Client: A tryptophan sits beside a phenylalanine-rich loop on my target, a DUF4298 domain-containing protein from Bacteroidota. What does a nanobody need there?

The target is: MSKEKEILEIERIKESLEYHFDKYKEYKSDAKNASRKKDRDRASDNMVTHAKFIENELYNPLVNSTISNGGQFQFESFWRYVESDLPDYLSKIEALLDQQKSEEEEKKD

The starting nanobody is: EVQLVESGGGLVQAGESLRLSCAASGSTFLIFGVGWYRQPPGKQREGVAAITIADRLLYAESVKGRFAISKANAKNTVYLQMNSLRPEDTAVYYCKVSLLGEDYWGQGTQVTVSS

The two are predicted to dock like this:
């Protein structure tokens, strides 16, 4: 995969994480607040689905070492702190994108 | 709302095996992250094995190849198969379930491995 295609894939990952995190939060609110049990259960299932997408994106090799501070993603990190940590992970991915784009521009000069 | 009960601990000789069980009561919360932790005598609690929400299996380096985590969602039960036990594996073992940003812990089961 070329570096240009890697940059595009990292951009896709960032957008995917943002989308799924917004949906996760929306369904978490529904799972807590819906009046009927079947509606709370459906919202919980949707939360889980979006959480699975978030996890799969965070394990992508293009971003994983950056968000795990140079190591593998630890088995406690995602589940314990997803709501508090994901904004920080998104900031790290944005910094990675800025670095990759700057390096690609320097090569073309 | 979630209660966890560990079982299967005991006293064994080095090299033997044990299988721990963790039963979750009241609901099917095993669709979230589940794991096993241990607290050795005089040490802090440490992670042993986990199943992530996307069904990835995670292990501490000290137990890889010897321990195996699994779950049976229909029984709301998580298992830890512990083979080739060593005296260093002596600890109170706890299961944990993570749900909606909250952690739920079992009461623990003692595993003692003698030489």
């Amino acid at each position: 995969m070329s570096k240009e295609k890697e940059i595009l894939e990292i951009e896709r990952i960032k957008e995917s994480l943002e989308y799924h995190f917004d949906k996760y939060k929306e369904y978490k609110s529904d799972a807590k607040n819906a009046s009927r049990k079947k509606d709370r259960d459906r919202a919980s299932d949707n939360m889980v689905t979006h959480a699975k997408f978030i996890e799969n994106e965070l394990y992508n090799p293009l971003v994983n070492s950056t968000i795990s501070n140079g190591g593998q993603f630890q088995f406690e990190s995602f589940w314990r702190y997803v709501e508090s940590d994901l904004p920080d992970y998104l900031s790290k991915i944005e910094a990675l994108l800025d670095q990759q784009k700057s390096e690609e521009e320097e090569k073309k000069d | 709302e979630v209660q966890l009960v560990e079982s299967g601990g005991g006293l064994v000789q080095a090299g033997e095996s044990l299988r721990l069980s963790c039963a979750a009561s009241g609901s099917t919360f095993l669709i979230f992250g589940v794991g096993w932790y241990r607290q050795p005598p005089g040490k802090q609690r440490e992670g042993v094995a986990a199943i992530t929400i996307a069904d990835r299996l995670l292990y501490a380096e000290s137990v890889k190849g010897r321990f195996a985590i699994s779950k049976a969602n229909a029984k709301n039960t998580v298992y830890l198969q512990m083979n080739s036990l060593r005296p260093e594996d002596t600890a109170v073992y706890y299961c944990k379930v993570s749900l909606l940003g909250e952690d739920y812990w079992g009461q623990g089961t003692q595993v003692t491995v003698s030489s």

Consultant: Every structure here is predicted, and every effect comes from comparing modelled interfaces, not from measurement. Numbering runs sequentially along each chain, without an antibody scheme. Swaps are always in the binder.

Client: The first mutant has F32E and D103E. F32 rests against target V48, and D103 forms a salt bridge with target R80. What happens?

Consultant: The pair is expected to help, giving a new parent sequence to build on. The binder shifts, with E32 still against V48 and E103 touching R80 without the bridge. Binder E102 gains a salt bridge to target K32, which may explain the improvement.

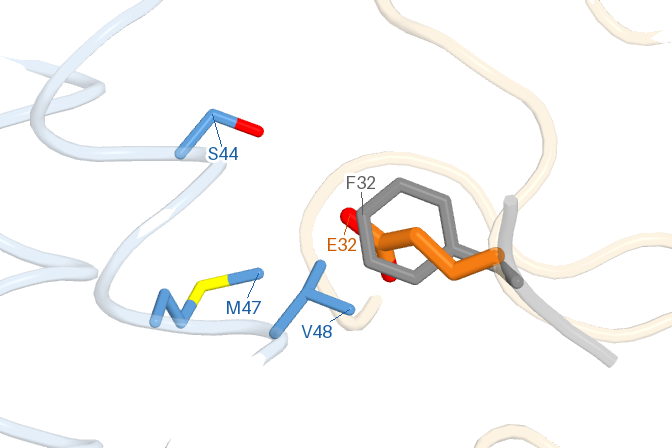
F32E near target S44, M47 and V48, with the old side chain gray, the new one orange and target residues blue. The close-ups each come from a single predicted structure, whose polar contacts are dashed; some don't hold up in repeat predictions, and the text doesn't count them.

Client: What about L58E, L100F and G101P? L58 touches target F75, L100 meets target K32 and M47, and G101 grazes target Y24, K28 and M47.

Consultant: They are expected to hurt. E58 hydrogen-bonds to target Y59 and the F75 backbone, and F100 moves onto the tryptophan, target W79. But binder I53 loses target A51 and E55, perhaps outweighing those gains.

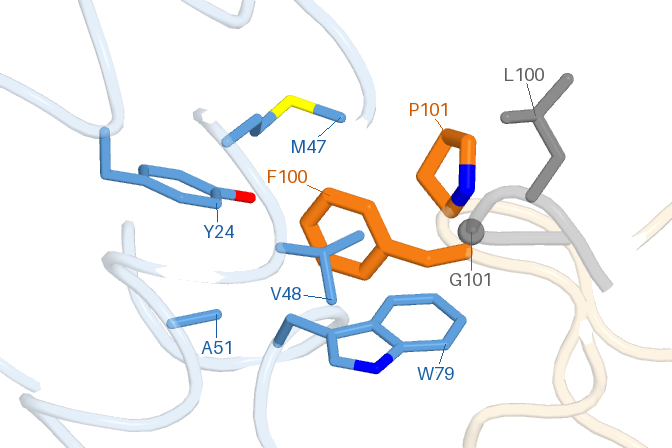
L100F and G101P near target M47 and W79, with the old binder laid onto the new pose.

Client: And G33K, A50M, L99I and L100I? G33 brushes target W79, A50 touches target F75, L99 has no stable partner, and L100 lies against target K32 and M47.

Consultant: This set is expected to help, and all four enter the parent sequence. K33 lies against W79 and hydrogen-bonds to its backbone, M50 spans target F75, F78 and W79, and I100 meets target A31, K32 and S44. Flexible methionine plausibly covers the aromatic patch better than alanine, though no swap is isolated.

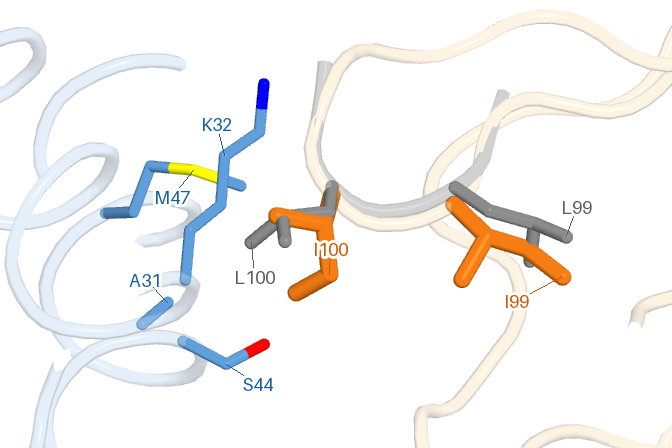
L100I and L99I with target A31, K32, S44 and M47.

Client: Take R56G, L58F, G101N and E102P. R56 bridges to target E55, hydrogen-bonds to target N56 and touches target Y59. L58 covers target F75 and F78, G101 makes only glancing contacts, and E102 pairs with target K32.

Consultant: That is expected to hurt badly, and no reliable pose emerges. Removing two salt-bridging side chains is a possible cause.

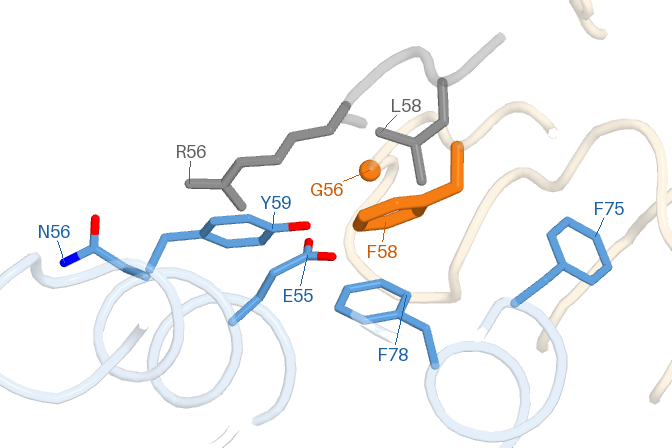
L58F and R56G with target E55, N56, Y59, F75 and F78.

Client: How about G35L, M50F, V97W and E102Q? G35 and V97 skim target W79, M50 covers the aromatic patch, and E102 has its salt bridge.

Consultant: Expect these to hurt greatly. The binder moves, L35 and F50 meet target E76, and F50 keeps F75 but loses F78 and W79 from the patch. W97 and Q102 find no lasting partner. The added bulk may prevent a close fit.

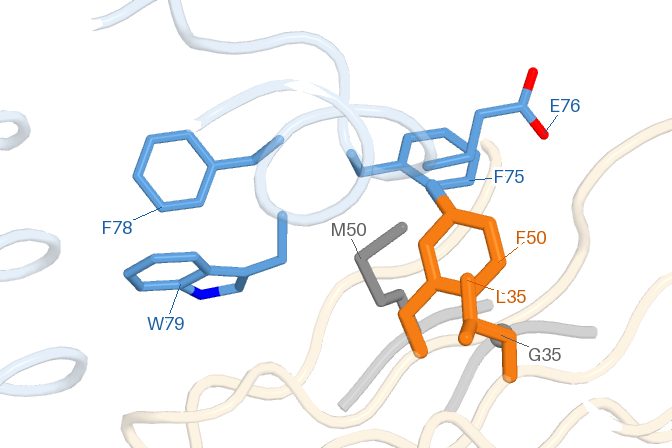
M50F and G35L with target F75, E76, F78 and W79.

Client: What of F29S, R56D and I100L? F29 touches target R40 and S44, R56 pairs with target E55, and I100 meets target A31, K32 and S44.

Consultant: The mutant is expected to hurt substantially. S29 only grazes S44, and L100 trades S44 for target M47. D56 puts a negative charge beside E55, probably turning attraction into repulsion.

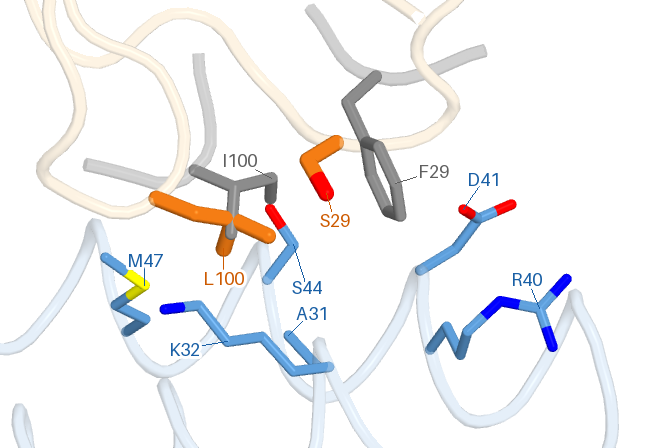
I100L and F29S with target K32, R40, S44 and M47.

Client: And R56Q, Y59H and S98A? R56 holds target E55, N56 and Y59, the binder's own Y59 brushes target F75, and S98 skims target W79.

Consultant: Together they are expected to hurt a great deal. Q56 hydrogen-bonds to target Y59 but loses the links to E55 and N56, suggesting that a neutral polar group cannot stand in for arginine.

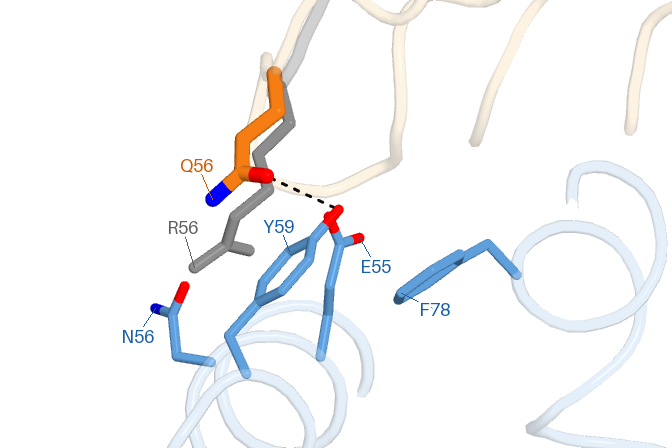
R56Q with target E55, N56 and Y59.

Client: Consider I53L, A54S and I100E. I53 touches target A51 and K52, A54 sits against target K52 and E55, and I100 lies by target A31, K32 and S44.

Consultant: These are expected to hurt severely. The binder cannot be placed with confidence, so contacts offer no explanation.

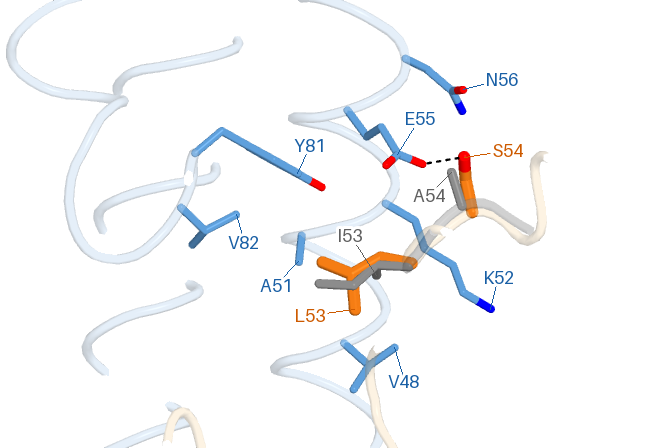
I53L and A54S with target A51, K52 and E55.

Client: What about F29R, K33R and A54G? F29 meets target R40 and S44, K33 holds target W79, and A54 touches target K52 and E55.

Consultant: The combination is expected to hurt sharply, even though R29 gains salt bridges to target D41 and D45 and R33 keeps W79. G54 retains only its backbone hydrogen bond to E55, so lost packing may be the cost.

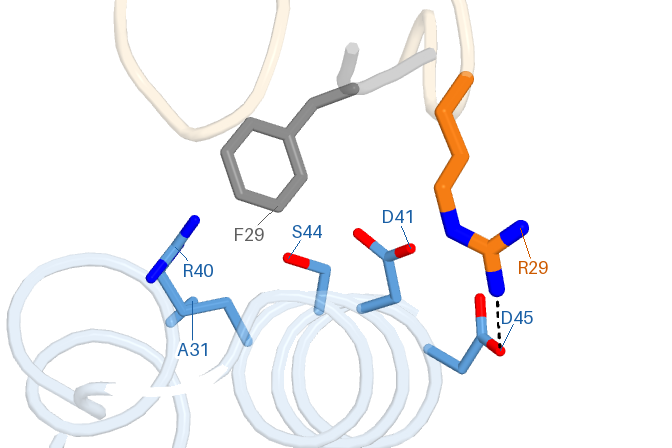
F29R with target R40, D41, S44 and D45.

Client: How do G35V, I53V, A54D and G101Y fare? G35 skims target W79, I53 and A54 lie along target A51, K52 and E55, and G101 grazes target Y24, K28, M47 and E83.

Consultant: They are expected to hurt badly, leaving the binder's position uncertain. Three small residues grow at once, so crowding is conceivable, but there are no dependable contacts to confirm it.

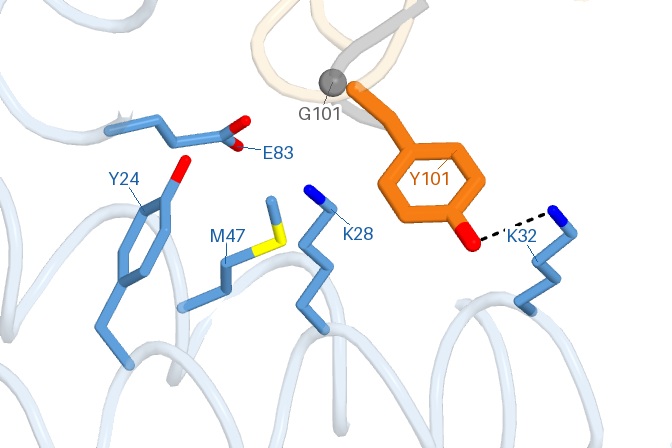
G101Y with target Y24, K28, K32, M47 and E83.

Client: Then D55K, G101D and E103N? Binder D55 pairs with target K52, G101 has those same light contacts, and E103 hydrogen-bonds to target W79.

Consultant: Expect them to hurt heavily. D101 bonds with target Y24 and K28 but sits near the like-charged target E83. K55 loses its partner, N103 scarcely reaches W79, and binder E102 loses its bridge. The losses probably outweigh the new bonds.

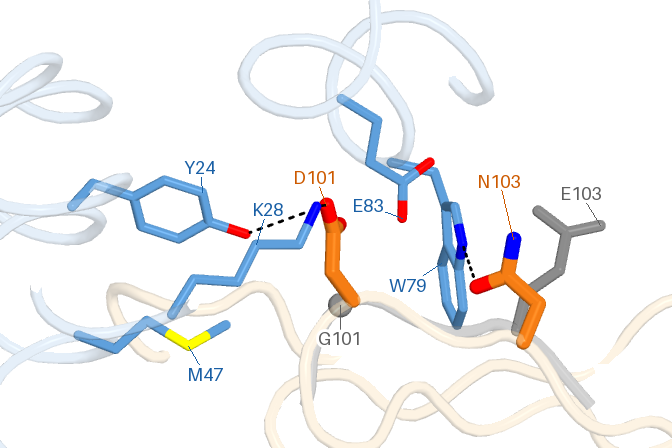
G101D and E103N with target Y24, K28, W79 and E83.

Client: What about G35D, L58F, Y59L and G101N? G35 skims target W79, L58 covers target F75 and F78, binder Y59 brushes F75, and G101 still only grazes the target.

Consultant: This mutant is expected to hurt greatly, and it yields no trustworthy pose to explain why. It shares L58F and G101N with an earlier mutant that also cannot be placed, which casts suspicion on those swaps without isolating either.

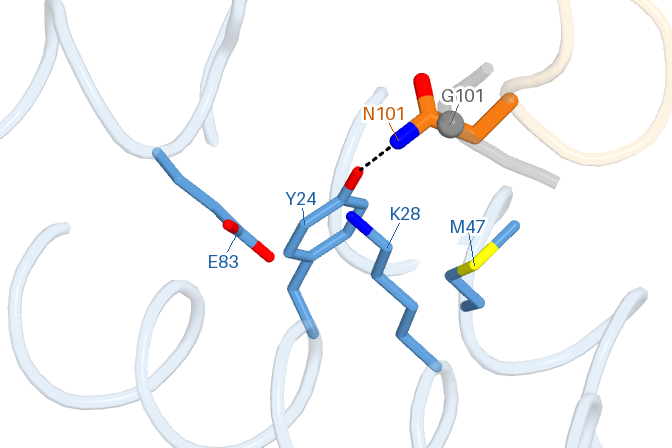
G101N with target Y24, K28, M47 and E83.

Client: And K33G, I100R and G101Q? K33 lies against target W79 and bonds to its backbone, I100 meets target A31, K32 and S44, and G101 skims target Y24, K28, M47 and E83.

Consultant: These are expected to help, and all three pass into the parent sequence. The binder settles differently, with R100 forming a salt bridge to target D41. Both R100 and Q101 hydrogen-bond to target S44, and Q101 also rests on target M47 and W79. The restored G33 only brushes target F78, but binder E32 now reaches W79, binder I53 meets F78, and framework Y37 bonds to the target F75 backbone. This new network plausibly more than repays the lost lysine contacts.

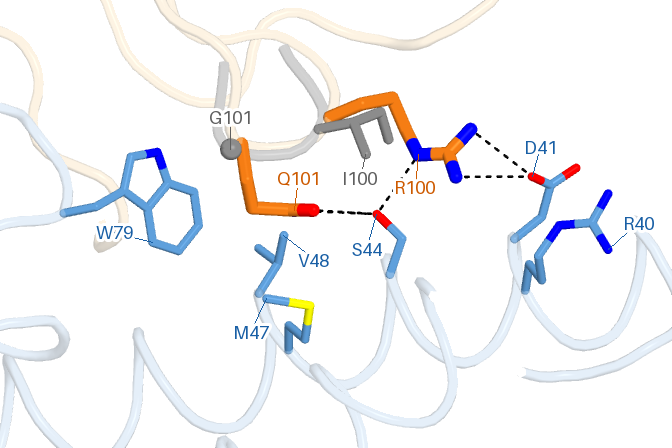
I100R and G101Q with target D41, S44, M47 and W79, with the old binder laid onto the new pose.

Client: Take E32V and S98L. E32 lies against target V48 and W79, while S98 touches target F78 and hydrogen-bonds to W79.

Consultant: The pair is expected to hurt severely, with no dependable placement of the binder. Leucine cannot supply serine's side-chain hydrogen bond and needs more room, which may matter, though E32V could equally be responsible.

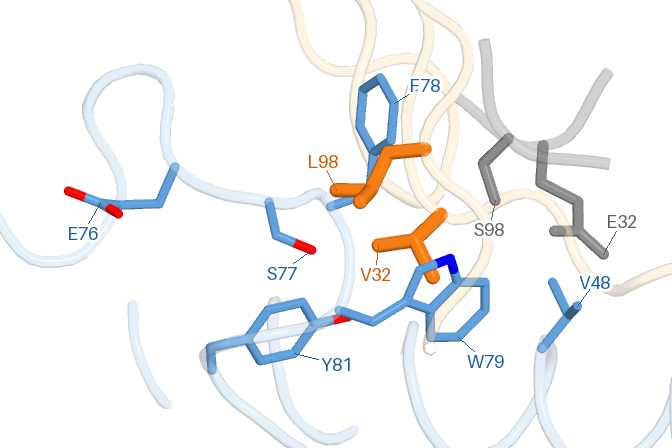
E32V and S98L with target V48, F78 and W79, with the mutant laid onto the earlier design's pose.

Client: What of D55T, Y59I and S98K? Binder D55 now only grazes target K52, binder Y59 brushes target F75, and S98 holds target F78 and W79.

Consultant: Expect that to hurt a great deal. T55 and I59 have no lasting partners, and K98 rests on W79 without the hydrogen bond. Binder E32 and I53 lose W79, and binder Y37 switches its bond from F75 to W79. The long lysine may disturb the fit around the tryptophan.

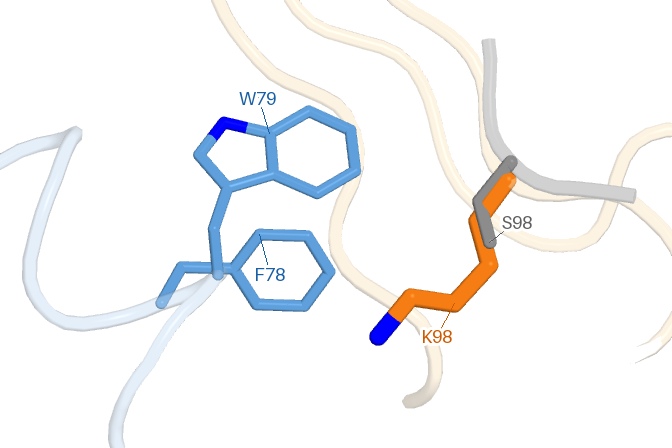
S98K with target F78 and W79.

Client: And V97E with S98R? V97 skims target F78, and S98 has the same contacts with target F78 and W79.

Consultant: They are expected to hurt. E97 finds no stable partner, while R98 lies on W79 and hydrogen-bonds to target S77 instead. Binder M50 and K96 both lose F78, suggesting again that a large residue at 98 unsettles the aromatic patch.

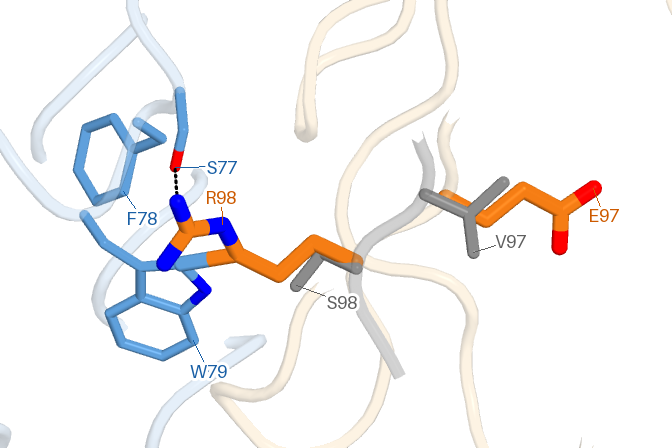
S98R and V97E with target S77, F78 and W79.

Client: Which design comes out best overall?

Consultant: The current parent sequence, predicted to be far better than the start, with a confidently modelled interface. It carries F32E, A50M, L99I, L100R, G101Q and D103E, with position 33 back at glycine.

Its sequence is: EVQLVESGGGLVQAGESLRLSCAASGSTFLIEGVGWYRQPPGKQREGVAMITIADRLLYAESVKGRFAISKANAKNTVYLQMNSLRPEDTAVYYCKVSIRQEEYWGQGTQVTVSS

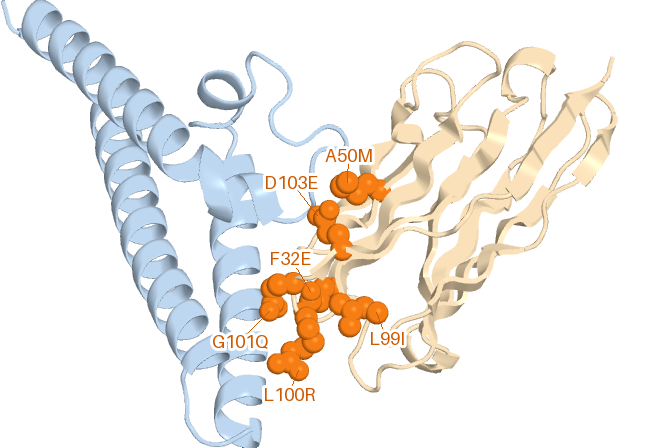
The whole final complex, with the target pale blue, the binder pale orange and side chains that differ from the start as orange spheres.

Client: So what does this target want from a binder?

Consultant: The predictions favor close coverage of target F75, F78 and W79 by nonaromatic hydrophobic side chains at binder M50, I53 and L58, with E32 and K96 alongside. Hydrogen bonds ring that patch, from binder Y37 to the F75 backbone, from a small S98 to W79, and from E103 to target S77 and the F78 backbone.

Along the helical surface, they favor an arginine facing each of two acids: binder R56 at target E55, and binder R100 at target D41. Binder T52 and the backbone of a compact A54 also bond to E55, while polar Q101 bonds to target S44.

They disfavor removing the positive charge at binder 56, enlarging 98, replacing G35, and putting phenylalanine at 50 or 58. Since every mutant combines swaps, each of these preferences remains an inference.